User: A glutamate sits in a loop of my target, a bacterial four helix bundle protein, and a nanobody is modelled against the surface around it.

Target: MRDHRNLRAFQLADALVIDLYRATKSFPRDEMFGLTSQLRRAVVSIASNIVEGCARESQPDFVRFLDMAFSSAREVEYQLTVAARLEYLPTDLADSLNRQIVETSKVLYGLIRSLRKSTTD

Starting nanobody: EVQLVESGGGLVQPGGSLRLSCAASGFTVSSYFMSWVRQAPGKGLEWIGRIGPLGSTKYNPSLQSLVTISRDNSKNTLYLQMNSLRAEDTATYYCARALGPDSFTIDYWGQGTTVTVSS

In silico complex, binder last:
């Protein structure tokens, strides 16, 4: 088993969970069970899938959970664009969160590619 | 440090017009929701309206025809244009910054500028 706390991808995802929970507090109240809920669920899924993957013994299982984390990261990236286009948050905060999710996605993708490369060889 | 400084208040006759200014420092006005709020003597706070980061405006329906919110990004300044002023528009007018589109998200207030509408 791997310690998820040593992964750069987890560290980025974990920080983003906190930052997104804070940012979504300012969303309109009628989004509580709409976009606010969707964003929070998706960002937690990034970190949770990394943690679950690290608890698996086989590398194929680990990669499968990282794929799900990457898919959730893409979902967050889209949902942030919706929040920004609807003017739910300040633009400098939207830009900062977007940079964080893009970096998280890049680090996840790199890790997945590295593990797949070692599996085929 | 975030600062908001209102100016342009004073005595004006009924039917007159006035433009209030709010000079902002410590942040970029165009990145945030910027609001105007007023408080008449002995009354509660009344939200006037706001301008969002993408330039969209929303106004209190009861004031919509009398006010216009604008900004000058090169001066980092927010404006409130008020027309056809009446005695009931006598109030302290506050500039405010907000993190979201609703008034409960206001995180910084100016000190206020007083407008008196009287003959």
């Amino acid at each position: 088993m791997r310690d998820h706390r040593n992964l750069r991808a987890f560290q980025l995802a974990d920080a983003l969970v906190i930052d997104l929970y804070r940012a979504t507090k300012s969303f309109p109240r009628d989004e509580m069970f709409g976009l606010t809920s969707q964003l929070r669920r998706a960002v937690v899924s990034i970190a949770s899938n990394i943690v679950e993957g690290c608890a698996r013994e086989s590398q194929p299982d680990f990669v499968r959970f990282l794929d799900m984390a990457f898919s959730s990261a893409r979902e967050v990236e889209y949902q942030l664009t919706v929040a920004a286009r609807l003017e739910y948050l300040p633009t400098d905060l939207a830009d900062s969160l977007n940079r964080q999710i893009v970096e998280t996605s890049k680090v996840l993708y790199g890790l997945i590619r590295s593990l797949r490369k070692s599996t085929t060889d | 440090e975030v600062q908001l400084v209102e100016s342009g208040g004073g005595l004006v006759q009924p039917g007159g017009s006035l433009r209030l200014s709010c000079a902002a420092s410590g942040f970029t006005v165009s990145s945030y929701f910027m609001s105007w709020v007023r408080q008449a003597p002995g009354k509660g706070l009344e939200w006037i309206g706001r301008i969002g980061p993408l330039g969209s405006t929303k106004y209190n329906p009861s004031l919509q025809s009398l006010v216009t919110i604008s900004r000058d990004n090169s001066k980092n300044t927010l404006y409130l244009q008020m027309n056809s002023l009446r005695a009931e528009d006598t109030a302290t007018y506050y500039c405010a910054r907000a993190l979201g589109p609703d008034s409960f998200t206001i995180d910084y207030w100016g000190q206020g500028t007083t407008v008196t509408v009287s003959s």

How do they meet?

Advisor: That glutamate, E87, lies in the target's E87–P90 loop, which faces the binder's CDR1 and CDR2. CDR3 reaches target Y88 and a second patch, from S26 to R29. All structures and binding effects here are computed, and confirming them would take experiments. Each variant is compared with the template, the best design so far.

User: Binder S30, in CDR1, only grazes target T91. Evaluate S30->D against the starting template.

Advisor: It probably underperforms by a wide margin. The variant cannot be placed reliably on the target, and the serine's faint contact doesn't explain the loss.

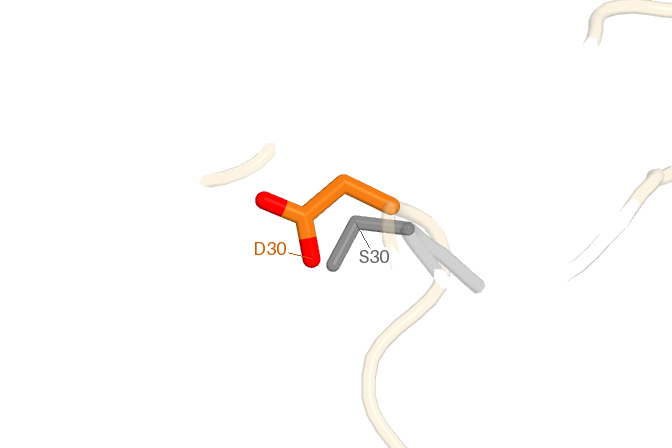
S30->D is shown with the old side chain gray and the new one orange; target residues, blue in close-ups, are too distant to appear here. Throughout, dashed lines are the polar contacts of just the one model drawn; a bond that most other predictions lack is treated as absent in the text.

User: Binder P53, in CDR2, rests against target E87. Would P53->L hurt binding?

Advisor: Yes, it's predicted to hurt. The leucine's contacts are uncertain. Proline restricts the backbone, so it may hold CDR2 in a shape that fits around the glutamate.

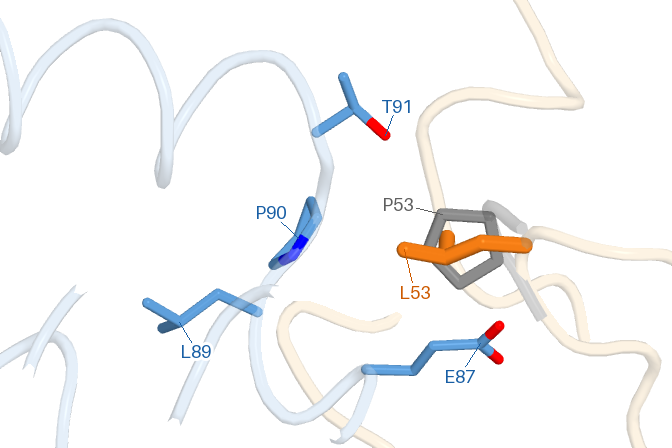
P53->L is shown with target E87, L89, P90 and T91.

User: Binder Y32, in CDR1, lies against target P90. Rate Y32->R: helps, hurts, or neutral?

Advisor: It hurts badly in the prediction, and no dependable arrangement emerges. Aromatic rings stack well on proline, and a flexible, charged arginine is probably a poor substitute.

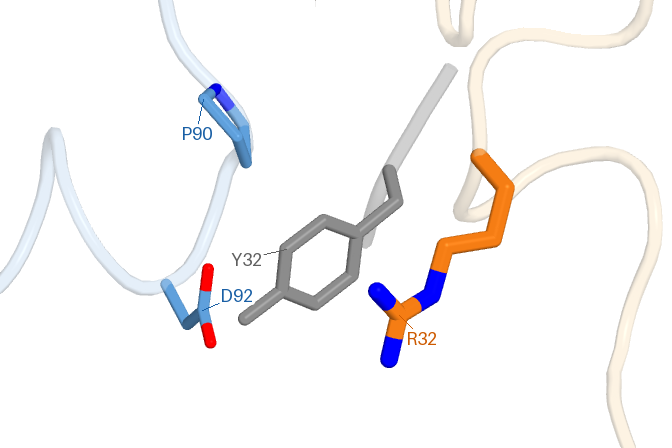
Y32->R is shown with target P90 and D92.

User: Binder G100, in CDR3, brushes target S26 and Y88. How does G100->K compare with the template?

Advisor: It probably falls far short. Its placement is unresolved, but lysine may need more room than is available, or disturb a turn that depends on glycine.

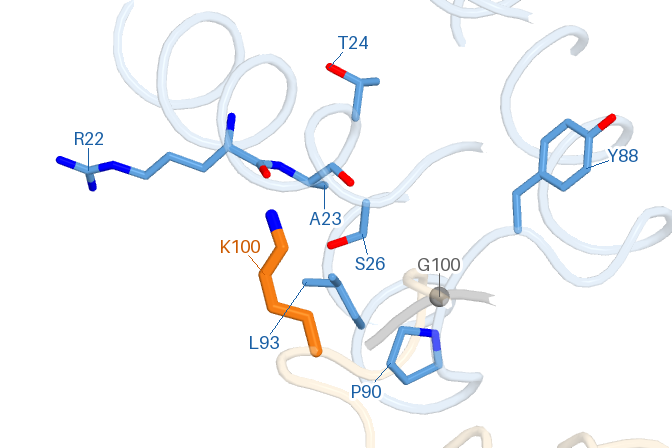
G100->K is laid onto the template's pose, with target residues including S26, Y88 and P90.

User: Binder F104, also in CDR3, leans on target R29. Would F104->L weaken binding?

Advisor: Yes, weaker binding is expected. The new contacts are unclear, though leucine lacks the flat aromatic face that may suit the arginine's guanidinium group.

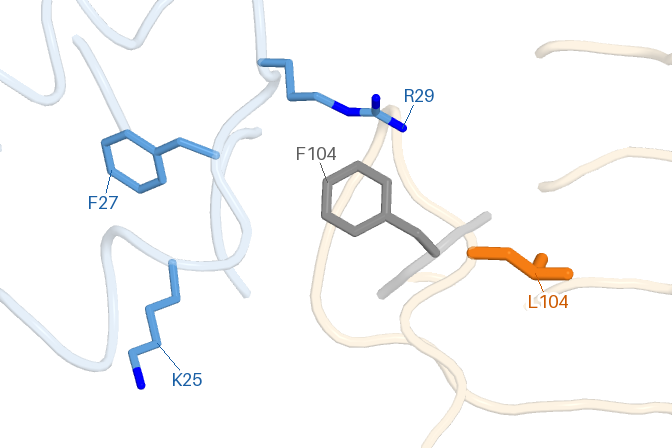
F104->L is shown with target K25, F27 and R29.

User: Binder F33, in CDR1, contacts target E87, Y88 and L89. Is F33->L helpful, harmful, or neutral?

Advisor: Very harmful, by prediction, with no trustworthy model of the complex. Leucine may give up the ring's packing while offering no polar interaction in return.

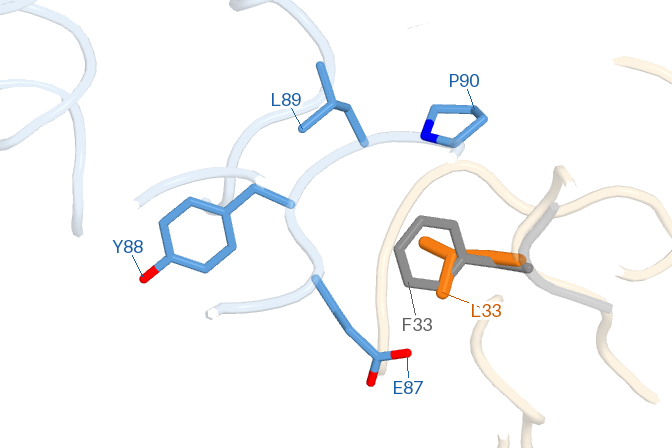
F33->L is laid onto the template's pose beside target E87, Y88, L89 and P90.

User: Binder D102, in CDR3, just reaches target P28 and R29. Evaluate D102->L.

Advisor: It probably does much worse than the template. Where the leucine settles is uncertain. Removing a negative charge near target R29 could cost an attraction that needs little direct contact.

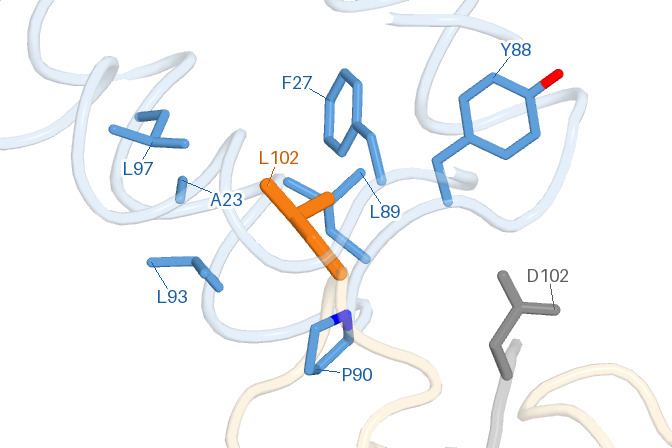
D102->L is laid onto the template's pose, with target residues including F27, Y88, L89 and P90.

User: Binder L54, in CDR2, sits against target E87 and hydrogen-bonds to it through its own backbone. Would L54->H hurt?

Advisor: Yes, a large loss is predicted, and the binding geometry is left in doubt. A rigid, polar ring may fit less well than leucine and disturb that backbone bond.

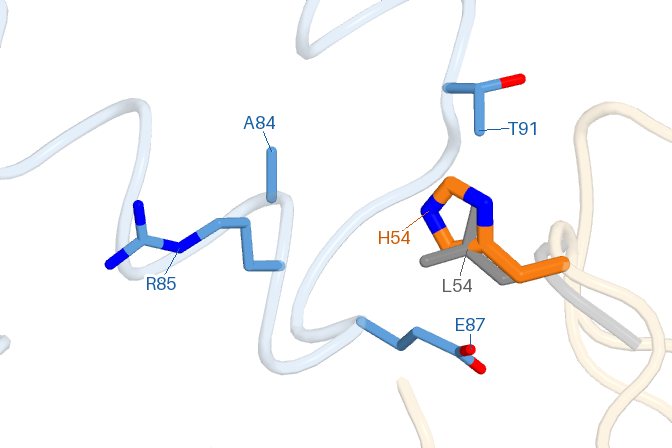
L54->H is shown with target A84, R85, E87 and T91.

User: Rate L54->K, which replaces the same binder leucine beside target E87 with a positive charge.

Advisor: It is expected to hurt severely. No reliable structure supports a salt bridge. Taken with the histidine result, this suggests that leucine's shape and hydrophobicity matter more here than opposite charge.

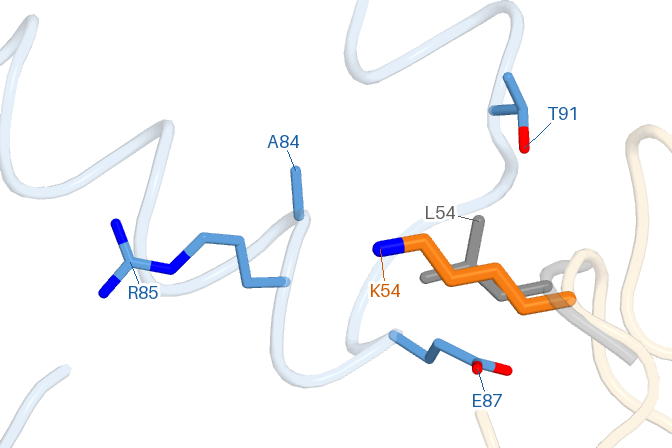
L54->K is shown with target A84, R85, E87 and T91.

User: Binder G52, in CDR2, makes only glancing contact with target E87. How does G52->H compare?

Advisor: It probably ranks far below the template. Its contacts cannot be assigned, but a ring here could crowd the loop that holds the glutamate.

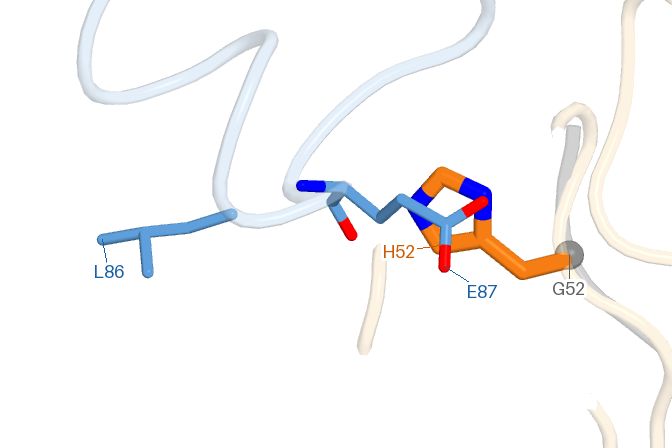
G52->H is laid onto the template's pose near target L86 and E87.

User: Back to binder F33, which touches target E87, Y88 and L89. Would F33->H hurt?

Advisor: No, it's predicted to help greatly, and this variant becomes the template. Of those three residues, histidine contacts only E87, and binder S31 also loses its packing against target D92. Fewer contacts don't explain the gain. Perhaps a smaller, polar ring suits the glutamate's surroundings better than phenylalanine or leucine does.

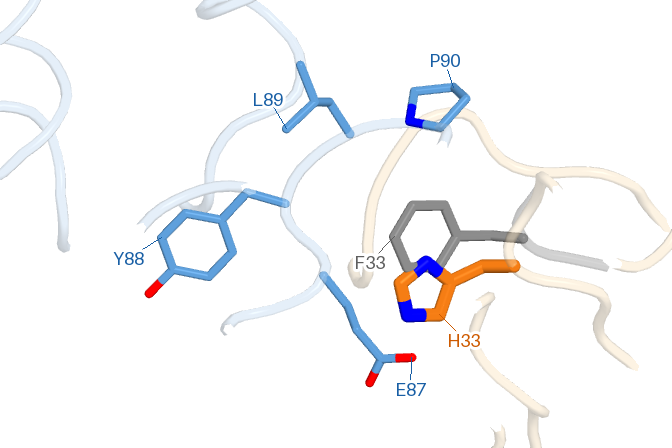
F33->H is shown with target E87, Y88, L89 and P90.

User: In this template, binder P53 touches both E87 and T91 of the target. Rate P53->Y.

Advisor: It hurts heavily in the prediction, leaving no clear bound arrangement. Both leucine and tyrosine fare worse than proline, which suggests that this spot favors its compact shape or backbone constraint.

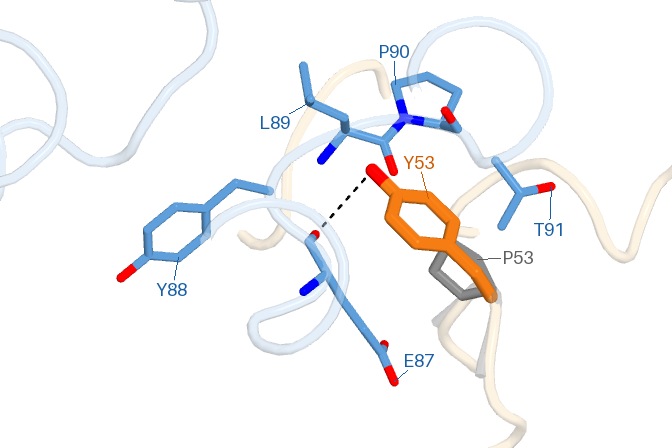
P53->Y is shown with target E87, Y88, L89, P90 and T91.

User: Binder H33 now rests on target E87. Evaluate H33->N.

Advisor: It probably outperforms the template, and so replaces it. Asparagine hydrogen-bonds to the backbone of target E87, while the backbone of binder G55 gains a hydrogen bond to that same residue. The short amide seems to have a suitable reach for a bond that neither phenylalanine's nor leucine's side chain can make.

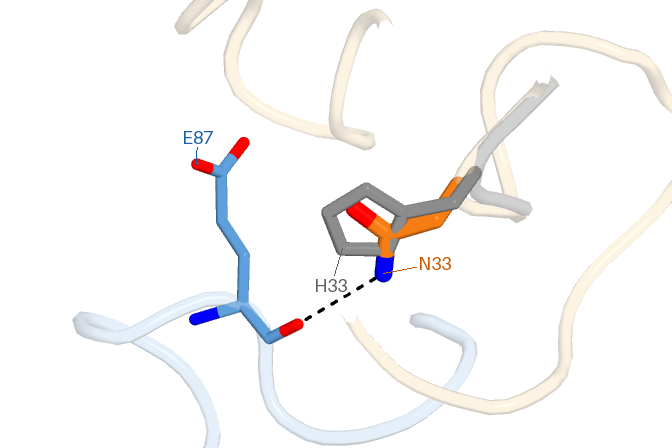
H33->N is shown with target E87.

User: Binder D102 still only skims target P28 and R29. Would D102->E hurt?

Advisor: No, the prediction shows no real effect, so the template keeps aspartate. The longer glutamate settles against target P28 without apparent benefit. Since either acid serves and leucine does poorly, the negative charge may be what counts.

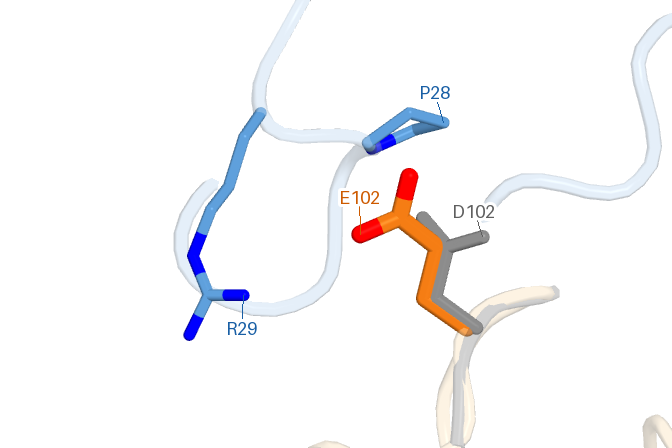
D102->E is shown with target P28 and R29.

User: Binder G100 remains in light contact with target S26 and Y88. Does G100->N help, hurt, or neither?

Advisor: It is predicted to hurt a great deal, and its position on the target is uncertain. With both a modest amide and a long lysine disfavored, CDR3 probably needs glycine's small size or backbone freedom.

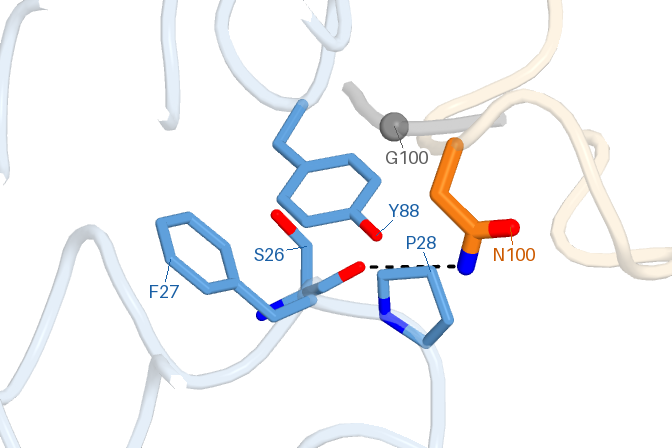
G100->N is shown with target S26, F27, P28 and Y88.

User: Binder N33 hydrogen-bonds to the backbone of target E87. Evaluate N33->R.

Advisor: It probably underperforms the template badly, with no credible fit to inspect. Despite its complementary charge, arginine is likely too long for a place that favors asparagine and histidine.

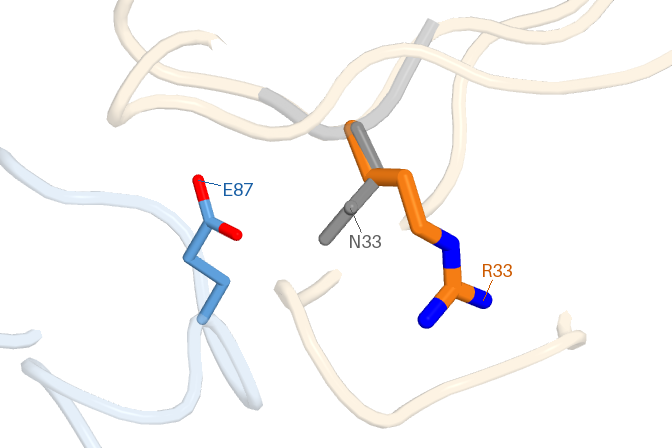
N33->R is laid onto the template's pose beside target E87.

User: Which design ranks highest overall?

Advisor: The one carrying N33: EVQLVESGGGLVQPGGSLRLSCAASGFTVSSYNMSWVRQAPGKGLEWIGRIGPLGSTKYNPSLQSLVTISRDNSKNTLYLQMNSLRAEDTATYYCARALGPDSFTIDYWGQGTTVTVSS

Its only mutation relative to the start is F33->N, reached by way of histidine. It is predicted to bind far better than the starting nanobody, with moderate confidence in the modelled interface.

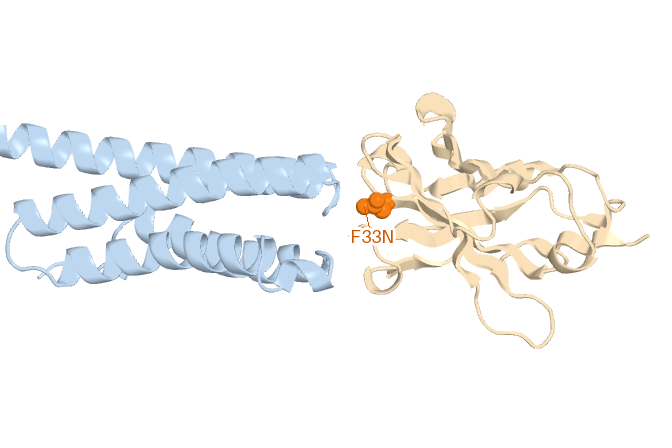
The whole final complex is shown with the target pale blue, the binder pale orange and the F33->N side chain as orange spheres.

User: What does this target want from a binder?

Advisor: The predictions favor surrounding target E87 with neutral hydrogen-bonding groups. Binder position 33 does best with a compact polar side chain, asparagine ahead of histidine. N33 bonds to the glutamate's backbone, while binder S56 and the backbones of L54 and G55 also bond to that residue. Binder P53 and L54 supply packing around it, extending to target T91 and R85 respectively.

Farther out, they favor aromatics at binder 32 and 104, against target P90 and R29, and an acid at binder 102. In the model, binder S31 also hydrogen-bonds to target T91, binder P101 meets target P28 and Y88, and binder T105 meets target S26, though no variant tests these three or S56.

On the binder, the predictions argue against enlarging G52 or G100, replacing P53 with something bulky, putting aspartate at 30, or placing a hydrophobic residue at 33 or 102. They also disfavor histidine or lysine at 54 and arginine at 33: near this glutamate, a close fit and well-placed hydrogen bonds appear to be worth more than a positive charge.